# Fitting two helices to a DUF1465 protein

How does a small protein cover a long helical surface where greasy methionines and leucines lie beside charged side chains? Burying hydrocarbon is favourable, but taking water away from a charge is costly unless a partner replaces it. That is the problem posed by this site on a DUF1465-containing protein from Pseudovibrio.

The target sequence: MGEFRTETGPENTFNFAQRLMTSQNFTELFREGMGLIEETASYLDGPGRKQSKALGPATSLAYATESMRLTTRLMQLASWLLLQRAVNDGEIVQAEAQSEKNKIRVDNATKEMQNPAWNDLPEQLRGLIETSFKLQRRIKHVDNMLKEEMLREQAANSSNPVGDQLSQISAAFK

The starting minibinder, 65 residues long: GNQDFIELVIESIKKVRPVTRAATRDGKGSLKKERQIVAIYNEYMTKKAILMILDAIDKALNGDN

Here is the predicted structure of the unmutated complex.
């Protein structure tokens, strides 16, 4: 007879879902976000300086505009990532993190004004911008899941006698 | 001009580099101070970015006055 795992820990599924979010998936997301910020800083302070000076006036304006939007977006994503890491590390609770996240504009509509000089921008800058939007979409998706789990947990705690019964049944088989 | 704006962008992202490096270098310990620093710059930069983007667009359409 094989041995069952004796993980009779938390009584609700929200804690279990939150543990999945502290898995390799979040660790990789955090590393990707911090890495993108480093890569962007290295580009803008390195090759980007020379490339921007070689641009004509319209493209130079586009470069300035798009690099500012990129930097602002990355600071919003950094704030989100650090808050969620604090939750995952046990420093704050998810409700506190969500309160702080409401002060940052992660879902800002940054594509509202498509730049007509986009195709003339340096390829490396375009790549960083595209990667930043991919990261933002992933973070928005994770944030929505965390909000939904938090709300589901609050509702379940007020009227979840089945969950308590299942925990009691599971404990009986140990 | 545009280069002054670009320099502001560069200086802004450089303020976050020490925070991101601390976050990736430390395997342990609290990052509360780093989190607070980024939150301050996030609010500052969000407001600044909106104002500077609007100003840059206005100058491109109307020229300097």
């Amino acid at each position: 007879m094989g041995e069952f795992r004796t993980e009779t820990g938390p009584e609700n599924t929200f804690n279990f879902a939150q543990r999945l979010m502290t898995s390799q998936n979040f660790t990789e997301l955090f590393r990707e976000g911090m890495g993108l910020i480093e890569e962007t800083a290295s580009y803008l302070d390195g090759p980007g300086r020379k490339q921007s000076k070689a641009l004509g006036p319209a493209t130079s304006l586009a470069y300035a505009t798009e690099s500012m939007r990129l930097t602002t977006r990355l600071m919003q994503l950094a704030s989100w990532l650090l808050l969620q890491r604090a939750v995952n590390d046990g420093e704050i609770v998810q409700a506190e993190a969500q309160s702080e996240k409401n002060k940052i504009r992660v879902d800002n509509a940054t594509k509202e004004m498509q730049n007509p000089a986009w195709n003339d921008l340096p390829e490396q800058l375009r790549g960083l911008i595209e990667t930043s939007f991919k990261l933002q979409r992933r973070i928005k998706h994770v944030d929505n899941m965390l909000k939904e789990e938090m709300l589901r947990e609050q509702a379940a705690n007020s009227s979840n006698p089945v969950g308590d019964q299942l925990s009691q049944i599971s404990a009986a088989f140990k | 001009g545009n280069q002054d704006f670009i320099e502001l962008v560069i200086e802004s992202i450089k303020k976050v580099r020490p925070v991101t490096r601390a976050a990736t270098r430390d395997g342990k310990g609290s990052l509360k101070k780093e989190r607070q620093i980024v939150a301050i710059y996030n609010e500052y930069m969000t407001k600044k970015a909106i104002l500077m983007i609007l100003d840059a667009i206005d100058k491109a359409l109307n020229g300097d006055n």

All structures and binding outcomes here are computed, not measured. Each design applies script-chosen edits to the best binder so far, called the template, and is compared with it.

## The helical faces and their edges

Would Val9Pro/Ser30Phe/Met45Gln make a stronger or a weaker candidate for binding?

Prediction: Much weaker, it seems. In the template, Val9 of helix 1 rests against target Ser67, Met68 and Thr71. On helix 2, Ser30 hydrogen-bonds to target Glu91, and Met45 meets target Met68 and Met75. The variant has no reliable pose. Proline may disrupt the helix, phenylalanine cannot keep the hydrogen bond, and glutamine is polar for a methionine patch, but their effects cannot be separated. The edits are dropped.

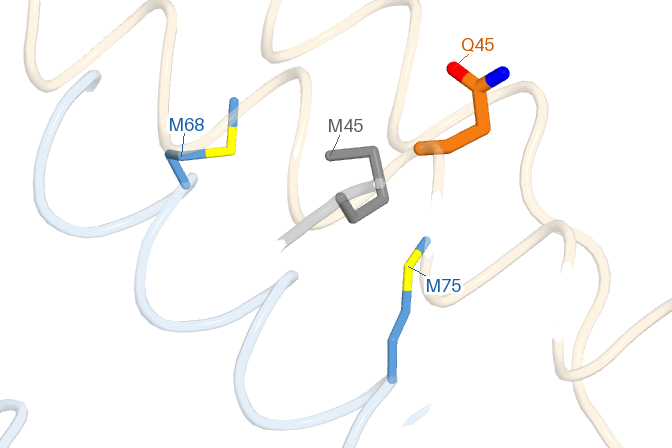
Met45Gln laid onto the template's pose, with the old side chain gray, the new one orange, and target Met68 and Met75 blue. Throughout, dashed lines are the polar contacts of just the one model drawn; the text goes by what most predictions agree on, which may be fewer bonds.

Is Met52Phe a favourable change for binding?

Prediction: Neutral, so the template stays. On helix 2, Met52 lies against target Met68, whereas the phenylalanine ring meets target Ala64 and Thr65. One hydrophobic contact apparently substitutes for another.

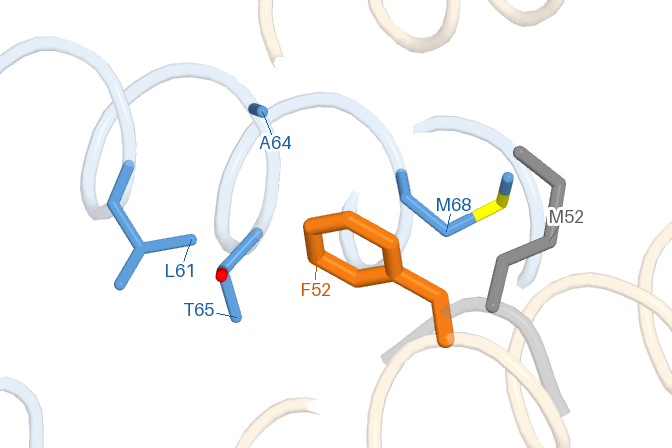
Met52Phe with target Leu61, Ala64, Thr65 and Met68.

How does Ala23Asp look for binding?

Prediction: Poor; binding deteriorates sharply. Late in helix 1, Ala23 tucks against target Phe30 while its backbone hydrogen-bonds to target Arg85. The aspartate design cannot be placed with confidence, plausibly because a carboxylate is costly to bury beside an aromatic ring. Alanine stays.

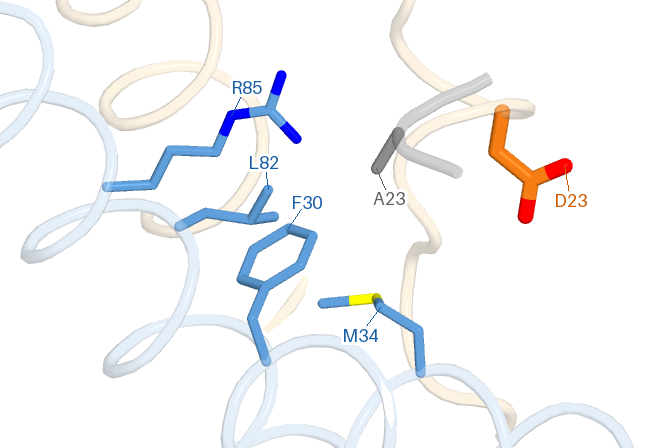
Ala23Asp laid onto the template's pose, with target Phe30, Met34, Leu82 and Arg85.

What happens to predicted affinity with Ile10Val/Leu31Asn/Ala49Leu?

Prediction: It falls steeply, and the edits are discarded. On helix 1, the shorter Val10 keeps target Leu44 and Asp45 but loses Arg49. On helix 2, Leu31 leans on target Arg85, whereas Asn31 only grazes Arg85, Asp89 and Glu91. Binder position 49 meets target Met68 either way. Binder Ser30 also loses its hydrogen bond to target Glu91. Looser packing may explain the fall, though this design isolates no single edit.

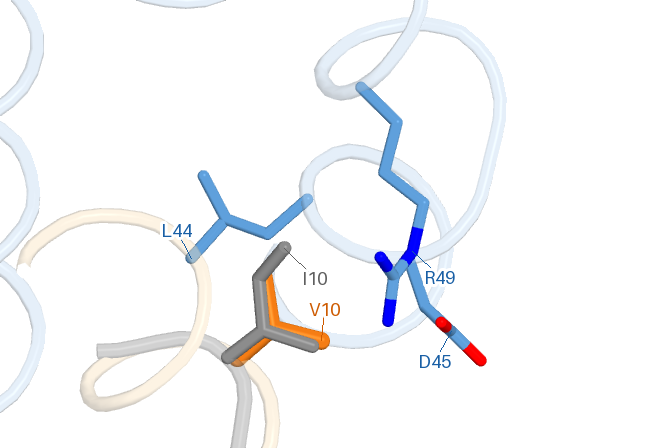
Ile10Val with target Leu44, Asp45 and Arg49.

## Salt bridges and the packing beside them

Would Lys14Met/Val16Leu/Asp26Thr give a stronger or a weaker binder?

Prediction: Far weaker, it appears. All three sit in helix 1. The template's Lys14 forms a salt bridge with target Asp45, though near the like-charged Arg49; Val16 contacts target Met75, and Asp26 brushes target Arg85. No dependable pose emerges for the variant. A lost charge pair or crowding by leucine could contribute, and none of the edits is kept.

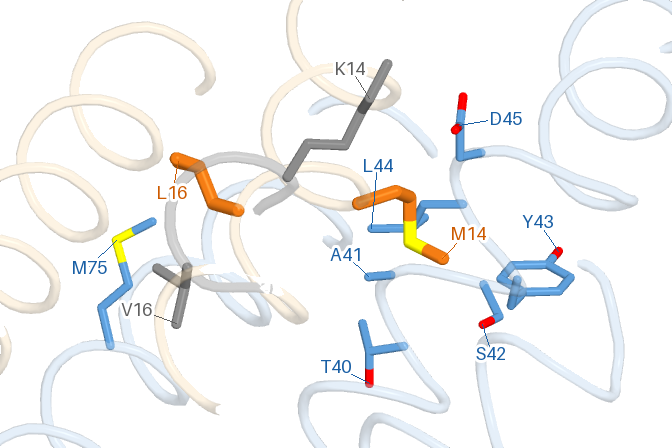
Val16Leu and Lys14Met laid onto the template's pose, with target residues including Leu44, Asp45 and Met75.

Could Arg35Gly be called favourable for binding?

Prediction: No, strongly unfavourable. On helix 2, Arg35 lays its long side chain against target Leu82 and Leu83 and pairs its charge with target Glu91. Glycine can do neither and tends to destabilize helices, which may be why no convincing complex is found. Arginine stays.

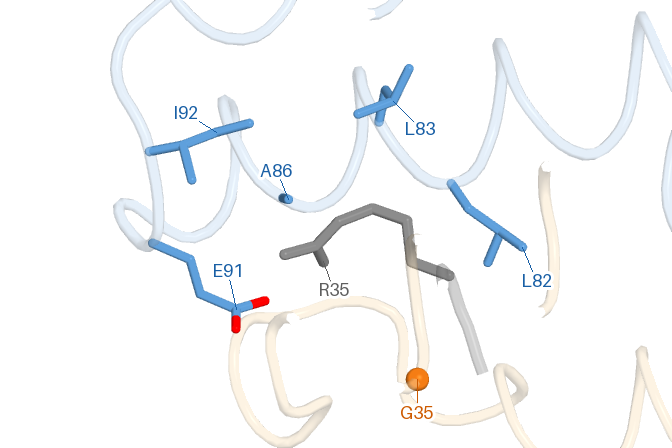
Arg35Gly laid onto the template's pose, with target Leu82, Leu83, Ala86, Glu91 and Ile92.

How does binding look with Thr20Val?

Prediction: Promising: binding improves, and this design becomes the template. Position 20 of helix 1 contacts target Met34 and Ile37 both before and after. Valine has nearly the shape of threonine, with a methyl in place of the hydroxyl, so the gain probably comes from a better chemical match to two nonpolar neighbours.

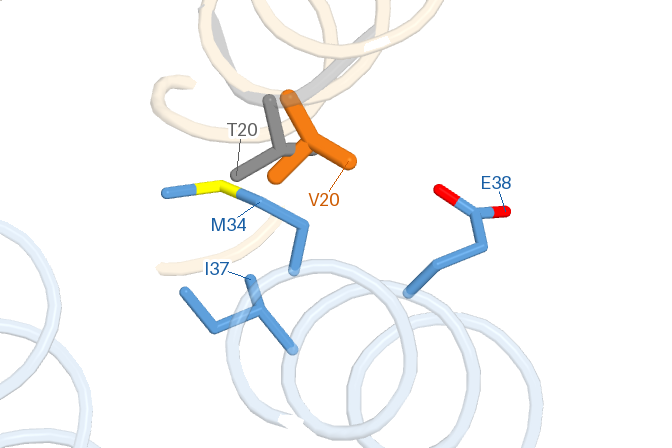
Thr20Val with target Met34, Ile37 and Glu38.

How does predicted affinity respond to Ile10Asn?

Prediction: It drops sharply. From helix 1, Ile10 fits against target Leu44, Asp45 and Arg49, while the asparagine design has no trustworthy placement. Although two of those neighbours are charged, the spot seems to call for hydrocarbon against the leucine and their carbon stems. The template keeps isoleucine.

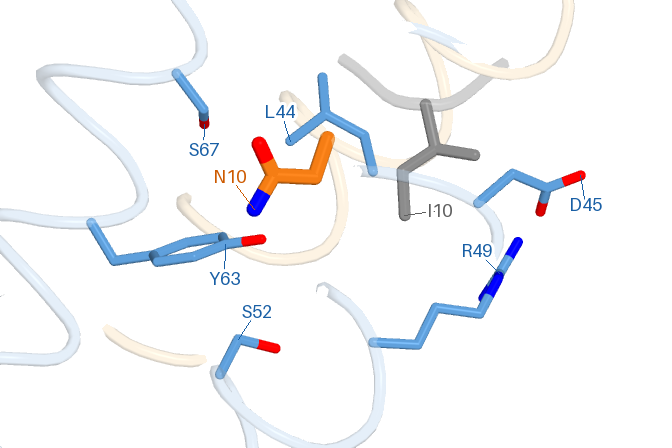
Ile10Asn laid onto the template's pose, with target residues including Leu44, Asp45 and Arg49.

## The loop and the start of helix 2

Is the Gly29Asp variant a stronger or a weaker candidate?

Prediction: Neither; it seems equivalent and is not adopted. This loop position makes no lasting target contact with either residue. Elsewhere, binder Leu31 picks up target Leu82 and binder Val38 picks up target Met75, without evident benefit.

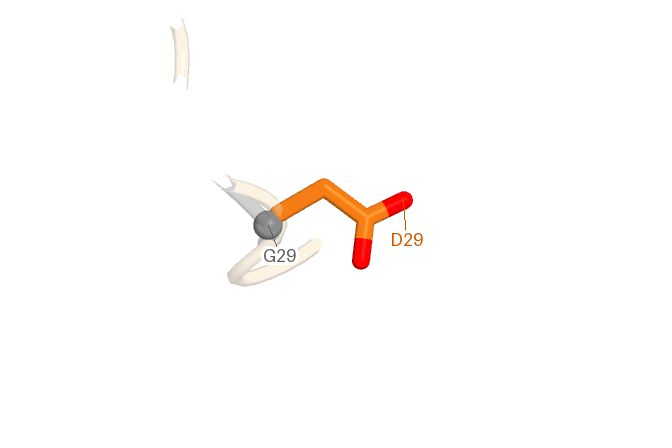
Gly29Asp, with no target residue close enough to draw.

Does Lys28Glu favour binding?

Prediction: It is neither favourable nor harmful, so the template stands. In the loop, Lys28 only skims target Arg85, and Glu28 finds no steady partner, though binder Val38 gains contact with target Met75. The charge reversal is probably tolerated because it lies at the fringe of the interface.

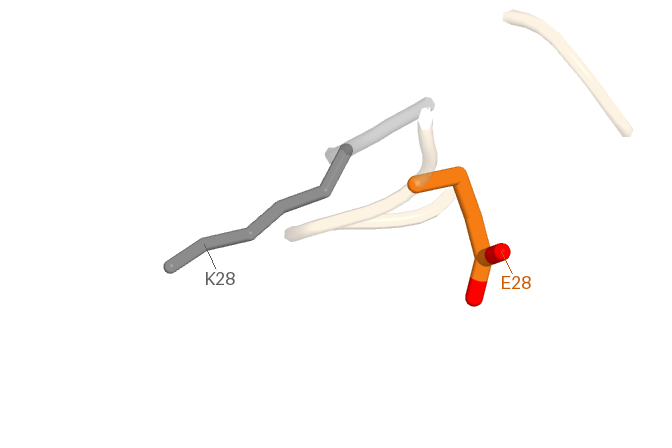
Lys28Glu, with no target residue near enough to show.

What is the outlook for binding with Leu31Asn alone?

Prediction: Poor; binding deteriorates greatly, and leucine stays. Early in helix 2, Leu31 rests on target Arg85, but Asn31 merely brushes target Glu91. Binder Ala23 also loses its contact with target Phe30. A short polar amide seems unable to replace leucine's hydrocarbon surface. This edit could account for the earlier Ile10Val/Leu31Asn/Ala49Leu result, although that does not show the other two to be harmless.

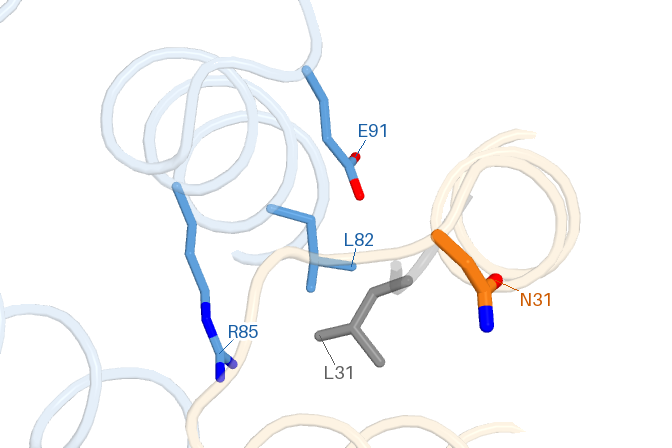
Leu31Asn with target Leu82, Arg85 and Glu91.

What change in predicted affinity follows from Gly29Asp/Lys33Tyr/Glu34Tyr?

Prediction: It rises greatly, and all three edits enter the template. Beforehand, binder Gly29 and Lys33 have no stable target contacts, and Glu34 scarcely reaches target Leu82. Now Asp29 in the loop grazes target Glu91. On helix 2, Tyr33 covers target Leu82, while Tyr34 lies against target Ser79 and Leu83 and hydrogen-bonds to target Glu100.

The binder also shifts. Its Phe5 gains contact with target Met68, its Arg17 packs against target Glu38, and its Ser30 hydrogen-bonds to target Arg85, while its Ile13 leaves target Ile37, Thr40 and Thr71. Aromatic rings plausibly suit the target's leucines better than charges do. Since Gly29Asp alone is neutral, the tyrosines are the likelier source of the gain, but neither is tested separately and the three edits may cooperate.

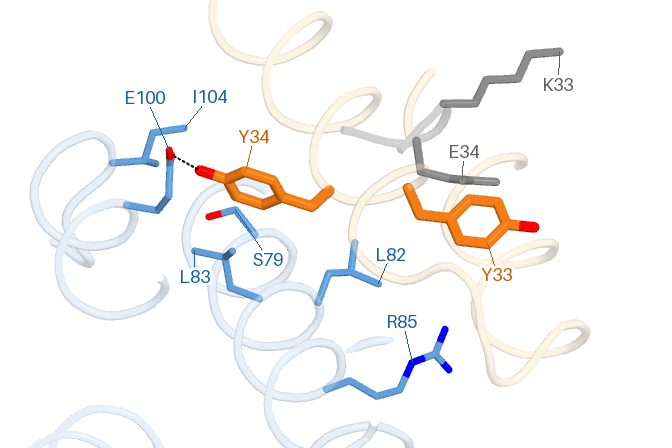
Glu34Tyr and Lys33Tyr, the old binder laid onto the new pose, with target residues including Ser79, Leu82, Leu83 and Glu100.

Would Asp29Lys strengthen or weaken binding?

Prediction: Neither, it seems, and aspartate stays. Both loop residues make only glancing contact with target Glu91. Lysine offers the complementary charge, but no salt bridge appears, perhaps because the position remains largely in water.

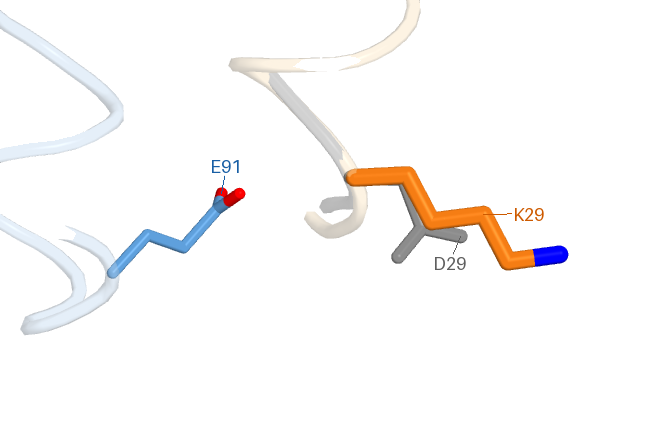
Asp29Lys with target Glu91.

## Along helix 2 and at the tip of helix 1

Is Gln3Thr/Leu31Lys/Tyr34Phe favourable for binding?

Prediction: Neutral, leaving the template unchanged. At the tip of helix 1, Thr3 gives up glutamine's faint contact with target Ser52 and Lys53. In the shifted pose, binder Leu31 contacts target Ala86, Glu91 and Ile92. Lys31 keeps the Ile92 contact and a backbone hydrogen bond to Glu91, and adds a salt bridge to target Glu96. Its long carbon stem may stand in for leucine as asparagine's cannot.

Binder Phe34 still meets target Ser79 and Leu83, and touches Glu100 without the hydrogen bond. Binder Tyr44 gains a hydrogen bond to target Thr72. The ring at position 34 may matter more than its hydroxyl, though gains and losses could be cancelling.

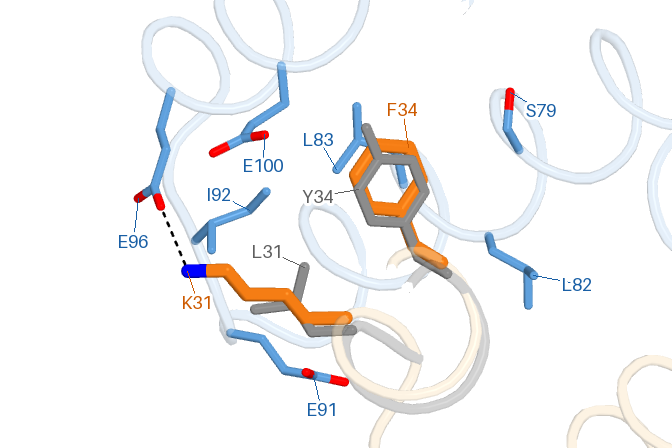
Tyr34Phe and Leu31Lys with target residues including Ser79, Leu83, Ile92, Glu96 and Glu100.

How does Ile37Met look for binding?

Prediction: Unremarkable, with binding about the same. On helix 2, Ile37 contacts target Met75 and Ser79, while methionine reaches target Met75, Ala78 and Leu82. Binder Val38 and Tyr41 both lose target Ile104, which may offset the new packing. Isoleucine stays.

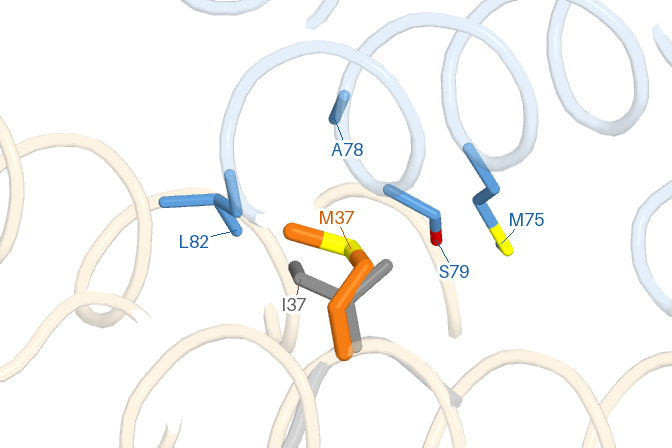
Ile37Met with target Met75, Ala78, Ser79 and Leu82.

What does Asn2Val do to predicted affinity?

Prediction: It holds steady, and the edit is not kept. At the start of helix 1, both side chains lie against target Ser60 and Leu61, but only asparagine hydrogen-bonds to Ser60. That bond may be worth little, or valine's nonpolar contact may compensate.

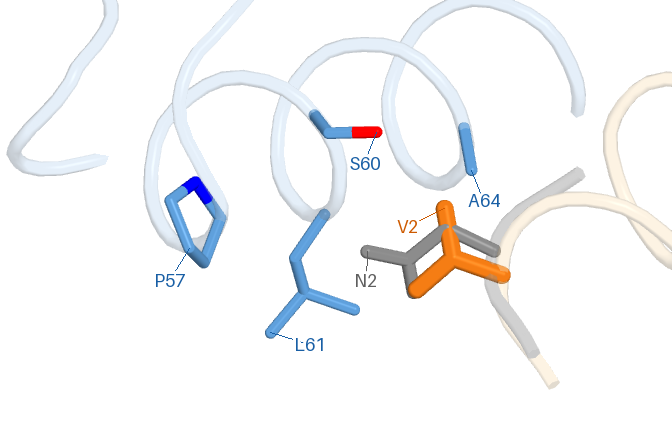
Asn2Val with target Pro57, Ser60, Leu61 and Ala64.

## The whole interface

The best design carries Thr20Val/Gly29Asp/Lys33Tyr/Glu34Tyr and is predicted to bind far better than the starting binder.

Its sequence: GNQDFIELVIESIKKVRPVVRAATRDGKDSLKYYRQIVAIYNEYMTKKAILMILDAIDKALNGDN

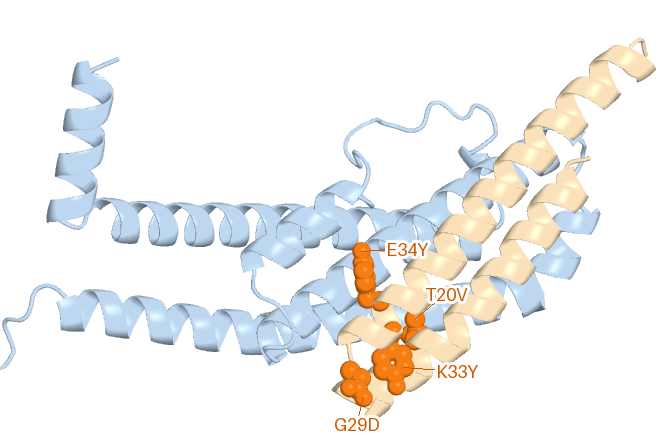
The final complex, with the target pale blue, the binder pale orange and the side chains that differ from the start as orange spheres.

Along binder helix 1, the predictions favour nonpolar side chains: isoleucine at 10 beside target Leu44, valine at 20 against target Met34 and Ile37, and a small alanine at 23. Complementary charges flank them in the model, with binder Glu7 pairing with target Arg49, and binder Arg17 and Arg21 with target Glu38.

On helix 2, they favour a substantial hydrocarbon portion at 31 and, taken together, aromatic rings at 33 and 34 over target Leu82 and Leu83. Binder Ile37, Tyr41 and Tyr44 continue the modelled packing around target Met75. Arg35 appears important in the starting pose, although it is no longer a main contact after the shift.

Binder positions 2, 28, 29, 37 and 52 tolerate the substitutions tried. The predictions argue against short polar or charged side chains at 10, 23 and 31, against glycine at 35 and, less certainly, against proline within helix 1.